An asparagine on one of the target's helices lies at the heart of this site, touched by phenylalanine, arginine and proline side chains of the starting nanobody. The target is a Sulfurimonas protein containing a signal transduction histidine kinase phosphotransfer (Hpt) domain.

Target sequence: MPILTPDYSTINHEEMASAIGLKIKHIPILINSFLNETPPILIVLEEGIKDRNYSNIKAHAHAIKGSAGNLRFDEIYEMSKELEFAGSDAKEDFEYEAYLQAIKDAIATISAV

Starting nanobody: EVQLVESGGGLVQPGGSLRLSCAASGFTSSIFLMGWFRQAPGQEREFVALIVIRTGGADYSDSAKGRFTISRDNAKNTVYLQMNSLKPEDTGVYFCAALARDGSNIDGPPERYWGQGTQVTVSS

Each trial mutates the working design, the best binder so far. Residues are numbered sequentially along each chain, not by an antibody scheme. All structures and binding outcomes here are computed, and only experiments could confirm them.

The thing to know about the first mutation, Asp107 to Lys in CDR3, is that it weakens the predicted interaction. The aspartate only grazes the target's Tyr77, and the lysine variant cannot be placed reliably. Reversing the charge may be unfavorable, but the contacts cannot show why. Asp107 stays.

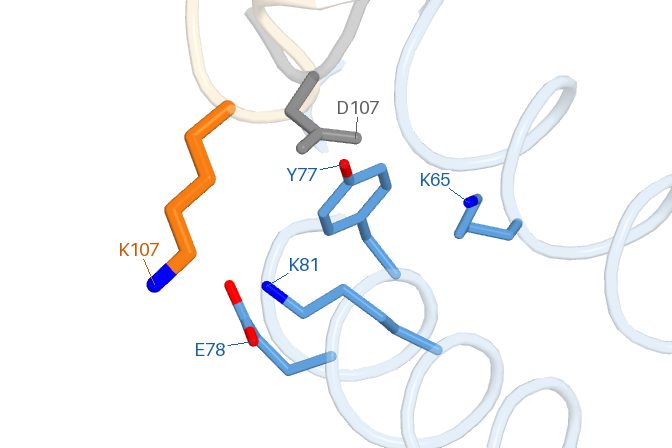
Asp107 to Lys overlaid on the earlier pose, with the old side chain gray, the new one orange and target residues Lys65, Tyr77, Glu78 and Lys81 blue. Each close-up shows one of several predicted models, with close polar atoms joined by dashes; the text goes by what most predictions agree on, which may be fewer bonds.

The Val52 to Ile variant, in CDR2, is predicted to perform on par with the working design. Valine brushes the target's Leu30 and Ser33, whereas isoleucine rests against Ile29 and Leu30. Meanwhile, binder Leu33 loses its packing with target Leu22, so gain and loss may cancel. Valine is kept.

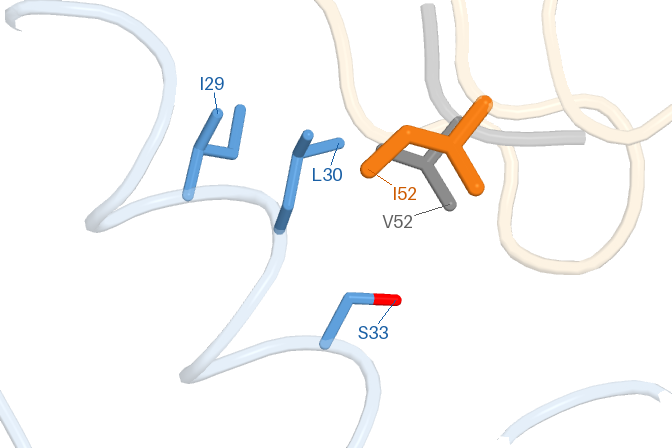
Val52 to Ile, with target Ile29, Leu30 and Ser33.

Next comes Pro110 to Phe in CDR3, which greatly enhances computed binding. Proline lies against the target's Asn70; phenylalanine keeps that contact and also reaches Ile20. Elsewhere, binder Phe32 meets target Ile20, binder Ile106 meets target Gly69, and binder Arg54 hydrogen-bonds to target Ser67. The larger ring probably covers nonpolar surface that proline leaves open. Phe110 joins the working design.

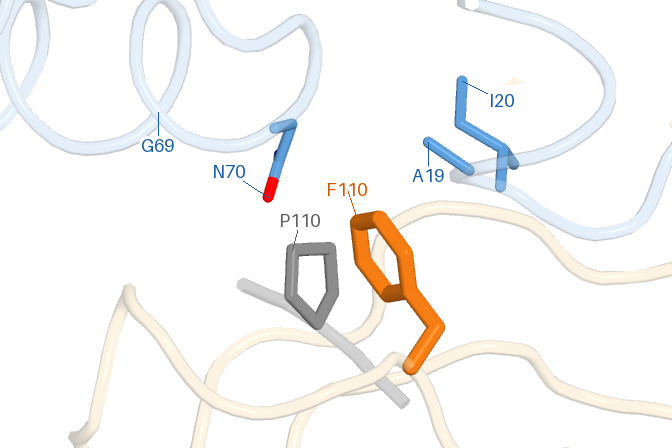
Pro110 to Phe, with target Ala19, Ile20, Gly69 and Asn70.

The binder bearing Ile106 to Pro, also in CDR3, is expected to stick less well than the working design. Isoleucine covers the target's Gly69 and Tyr77, while proline makes no lasting contact. Its ring has less reach and restricts the backbone, either of which could explain the loss. Ile106 remains.

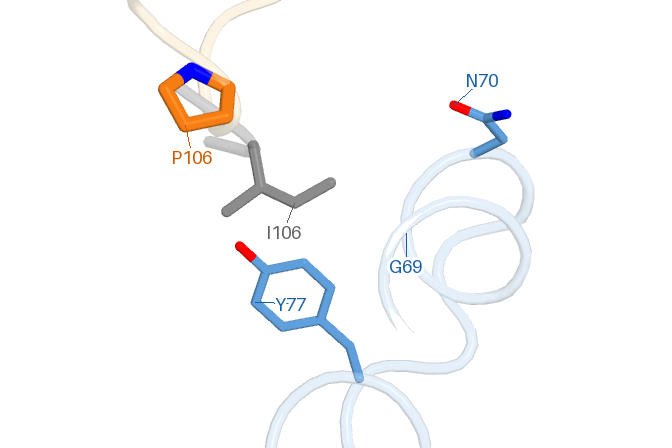
Ile106 to Pro, with target Gly69, Asn70 and Tyr77.

With Asp107 changed to Gln, the binder plausibly binds worse, according to the prediction. Aspartate now skims the target's Arg72, and glutamine skims both Arg72 and Glu78. Removing a negative charge near an arginine may cost some attraction, though such faint contacts are thin evidence. The mutation is dropped.

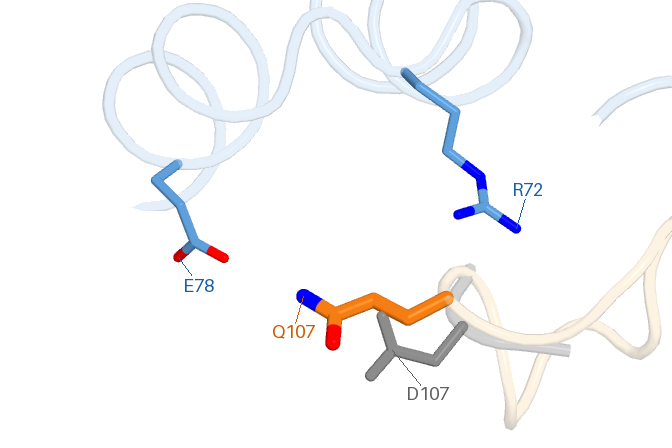
Asp107 to Gln, with target Arg72 and Glu78.

The main point about Phe32 to Val, in CDR1, is that it severely weakens the modelled interaction. The ring spans the target's Ile20, Leu30 and Asn70, and without it no dependable binding pose emerges. Valine is also hydrophobic, but is probably too short to bridge these separate parts of the target. Phe32 stays.

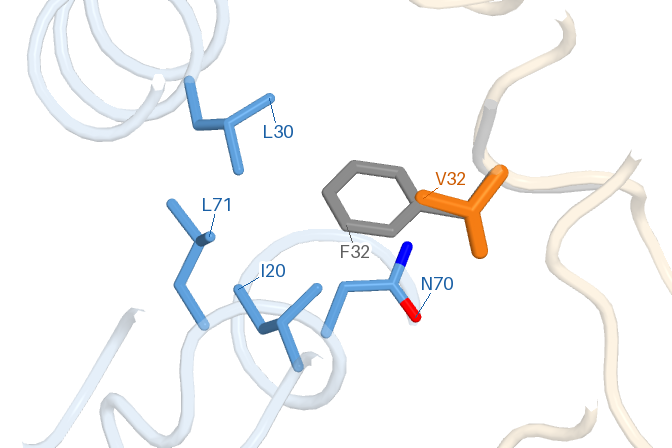
Phe32 to Val overlaid on the earlier pose, with target Ile20, Leu30, Asn70 and Leu71.

Against the target, the Asp107 to Glu variant is computed to perform worse than the working design. Both acids make only glancing contact with target Arg72, so the contacts do not explain the difference. Since lysine, glutamine and glutamate all fall short, aspartate's compact shape may matter as well as its charge. It is retained.

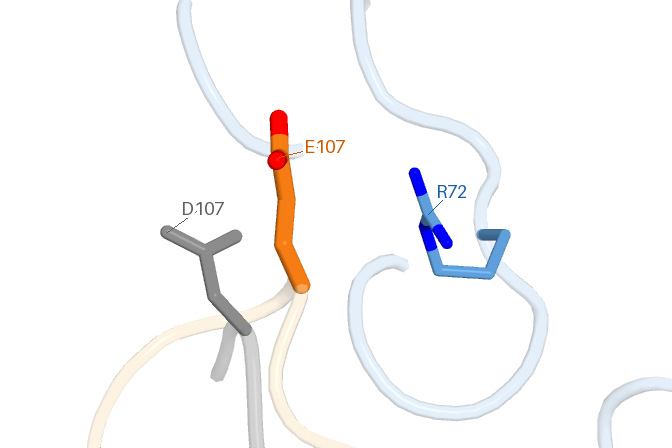
Asp107 to Glu, with target Arg72.

This trial examines Gly103 to Thr in CDR3, and predicted binding is greatly enhanced. Glycine has no consistent partner, whereas threonine nestles against the target's Gly66 and uses its backbone to hydrogen-bond to Tyr77. Binder Asp107 also gains a salt bridge with target Arg72, although binder Arg54 loses its bond to target Ser67. A glycine in a helix leaves room for a close approach, and threonine may fill that space while steadying its own loop. Thr103 is carried forward.

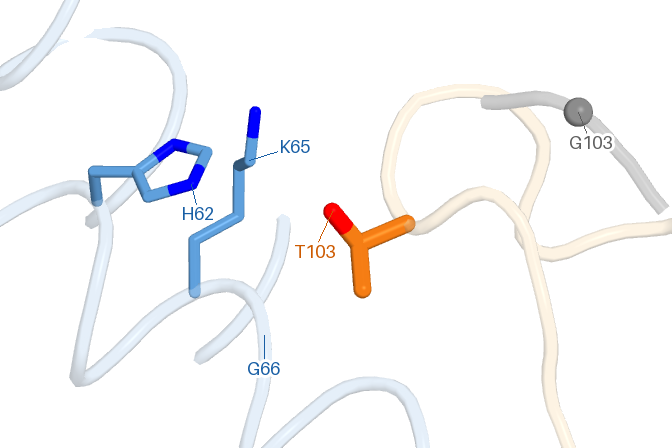
Gly103 to Thr, with the old binder overlaid on the new pose beside target His62, Lys65 and Gly66.

The binder carrying Val52 to Ser is predicted to hold the target far more weakly than the working design. Valine sits against target Ser33, while the serine variant has no trustworthy pose. Given that isoleucine is tolerated, the position seems to need some nonpolar bulk, which serine lacks. Val52 remains.

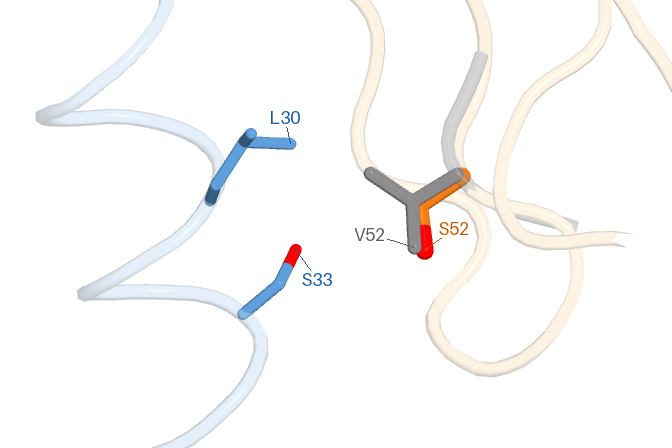
Val52 to Ser overlaid on the earlier pose, with target Leu30 and Ser33.

With Gly108 to Ala in CDR3, the modelled binder plausibly binds better. Neither residue keeps contact with the target, but binder Leu99 gains packing against target Leu22, while binder Arg101 loses a hydrogen bond to the backbone of target Gly69. Alanine allows fewer backbone shapes than glycine, so the benefit may come indirectly from a more settled loop. Ala108 enters the working design.

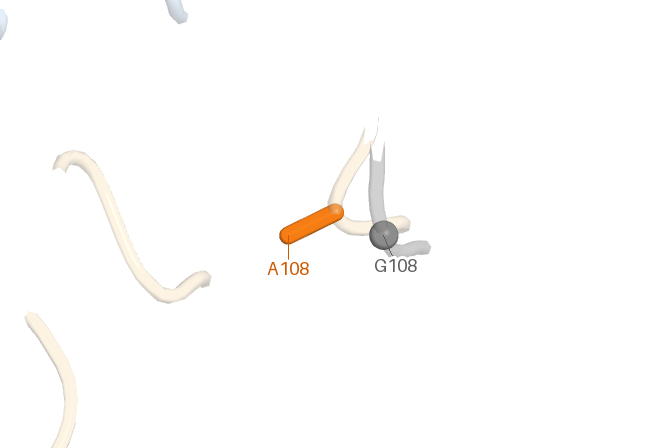
Gly108 to Ala, with no target residue near enough to draw.

What matters about Phe110 to Thr is that it sharply weakens the predicted interaction. Threonine still meets the target's Ile20 but no longer Asn70. Binder Phe32 loses target Leu30 and Leu71, and binder Asp59 loses target Ile29. Binder Arg101 gains packing and a hydrogen bond at target Gly69, yet comes close to the target's similarly charged Arg72. Like proline, threonine appears too small for this space, and Phe110 is kept.

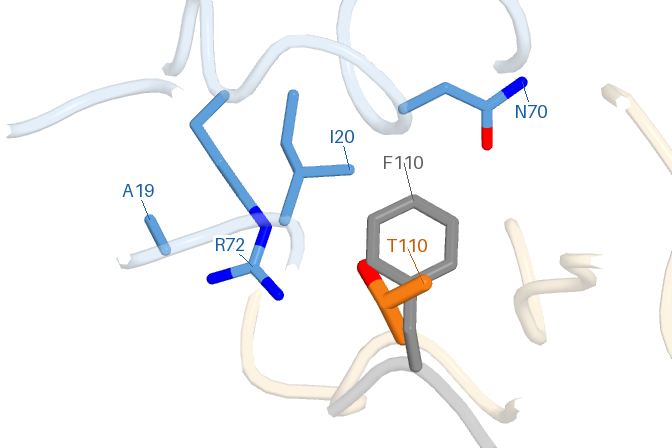
Phe110 to Thr, with target Ala19, Ile20, Asn70 and Arg72.

The Thr28 to Ile variant, in CDR1, performs far worse than the working design in the prediction. Neither side chain steadily engages the target. The other changes are new hydrogen bonds, from binder Arg54 to target Ser67 and from binder Arg101 to the backbone of target Gly69, which leave the decline unexplained. Thr28 stays.

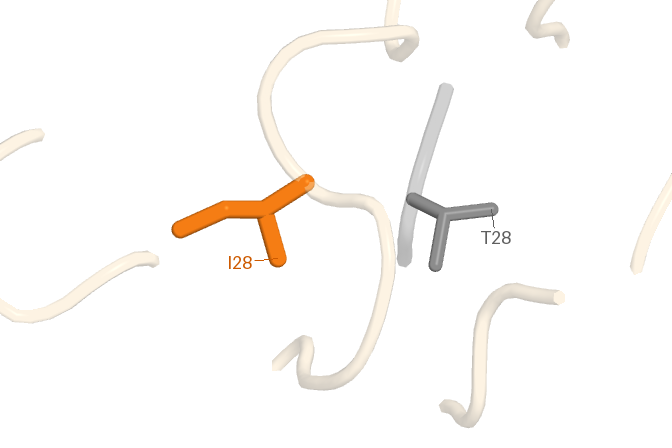
Thr28 to Ile, with the old binder overlaid on the new pose and no target residue near enough to draw.

Here Leu33 to Glu is tested in CDR1, and computed binding is greatly diminished. Leucine presses against the target's Leu22 and Leu30, while glutamate hardly reaches Leu22. Binder Phe32 and Arg54 lose packing with target Leu71 and Glu37, respectively, and binder Thr103 loses its bond to target Tyr77. The likely cause is a charge placed against leucines, which cannot replace the water around it. Leu33 is retained.

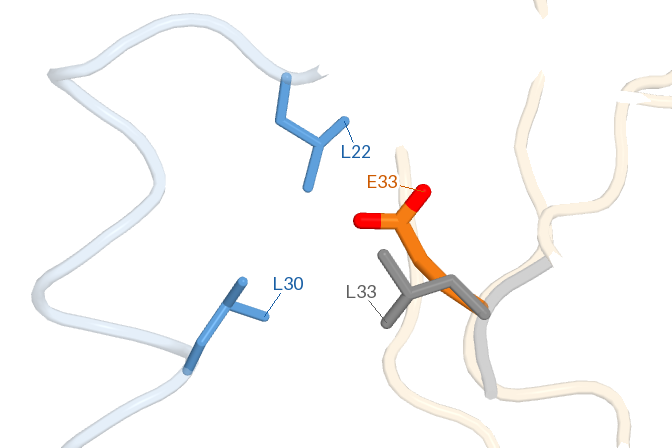
Leu33 to Glu, with target Leu22 and Leu30.

The binder bearing Thr103 to Gly, a reversion, is expected to stick far less well than the working design. The packing against target Gly66 and the backbone bond to target Tyr77 both vanish. Binder Arg54 loses its salt bridge with target Glu37, and binder Arg101 trades target Asn70 for the backbone of Gly69. Threonine thus appears necessary even with Ala108 in the loop, and it stays.

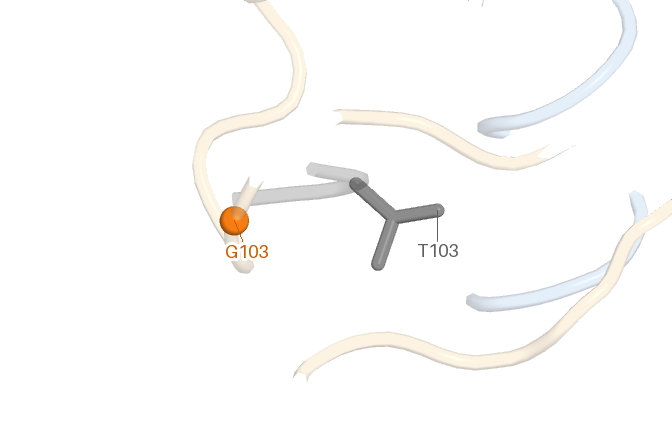
Thr103 to Gly, with the old binder overlaid on the new pose and no target residue within drawing range.

The thing to know about Val52 to Trp is that it greatly weakens the modelled interaction. Where valine lightly touches the target's Leu30 and Ser33, tryptophan contacts Leu30, Ser33, Glu37 and Leu71 and hydrogen-bonds to Glu37. However, binder Phe32 loses target Ile20, Leu30 and Leu71. The bulky ring seems to crowd out a more valuable neighbor, so local gains can mislead. Valine is kept.

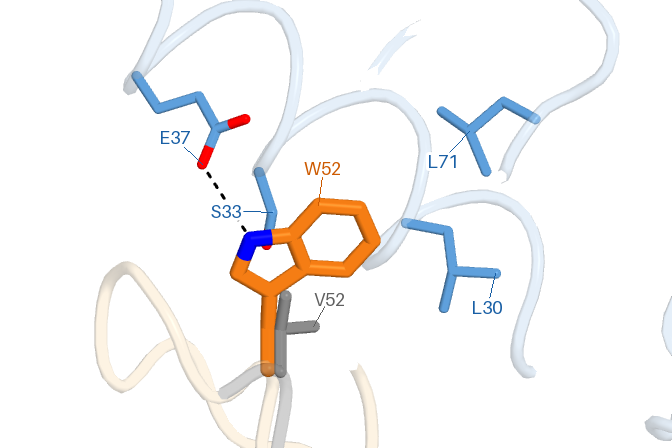
Val52 to Trp, with target Leu30, Ser33, Glu37 and Leu71.

Against the target, the Leu99 to Thr variant in CDR3 is predicted to fare worse than the working design. Leucine leans on target Leu22, whereas threonine merely brushes target Ile20. Binder Leu50 picks up contact with that same Leu22, apparently without making up for the shorter, more polar side chain. Leu99 remains.

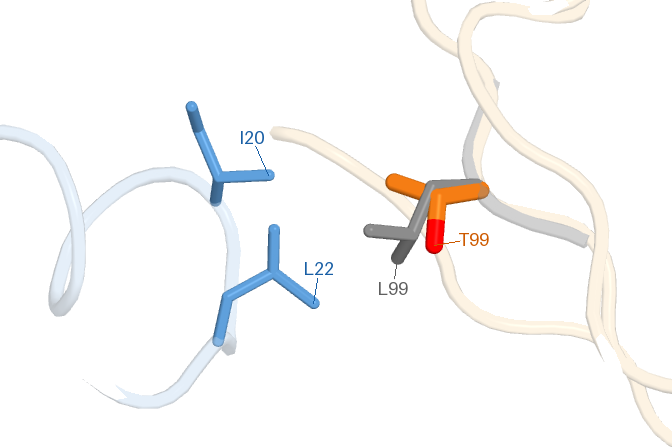
Leu99 to Thr, with target Ile20 and Leu22.

Here Asp59 to Arg is examined in CDR2, and it diminishes predicted binding. Aspartate hydrogen-bonds to the target's His26 and rests against His26 and Ile29. Arginine keeps these contacts, packs against target Lys25 and bonds to its backbone, but also brings a positive charge beside that lysine. Repulsion may outweigh the added contact. Asp59 stays.

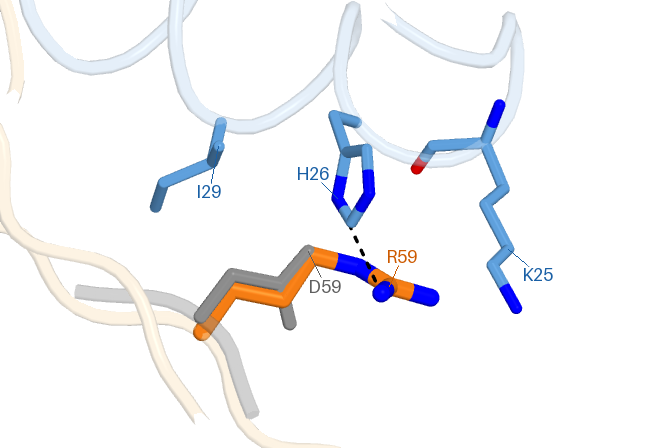
Asp59 to Arg, with target Lys25, His26 and Ile29.

The best design of the series combines Pro110 to Phe, Gly103 to Thr and Gly108 to Ala, and is predicted to bind far better than the start.

Final nanobody: EVQLVESGGGLVQPGGSLRLSCAASGFTSSIFLMGWFRQAPGQEREFVALIVIRTGGADYSDSAKGRFTISRDNAKNTVYLQMNSLKPEDTGVYFCAALARDTSNIDAPFERYWGQGTQVTVSS

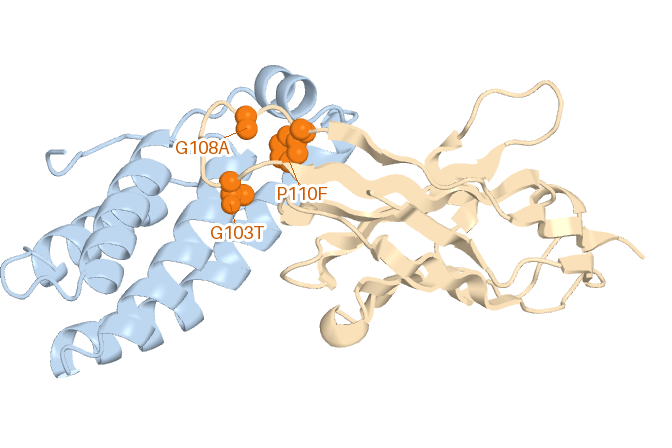
The final complex, with the target pale blue, the binder pale orange and the side chains that differ from the start as orange spheres.

For this target, the predictions favor a hydrophobic center covering its Ile20, Leu22, Leu30 and Leu71. On the binder, that means aromatic rings at 32 and 110, both also touching target Asn70, leucines at 33 and 99, and a modest aliphatic residue at 52. In CDR3 they favor threonine at 103 against target Gly66, isoleucine at 106 over target Gly69 and Tyr77, and alanine at 108, with the backbone of binder residues 103 to 105 hydrogen-bonding to that tyrosine.

Around the center, they favor aspartates at binder positions 59 and 107, facing target His26 and Arg72. The final model also pairs binder Arg54, Thr55, Arg101 and Arg112 with target Glu37, Ser33, Asn70 and the Gly21 backbone, respectively, though no trial mutates those positions. The predictions argue against shrinking the binder's aromatic anchors, putting polar or charged groups in its hydrophobic center, crowding position 52, introducing proline at 106 or isoleucine at 28, and placing positive charge at 59 or 107.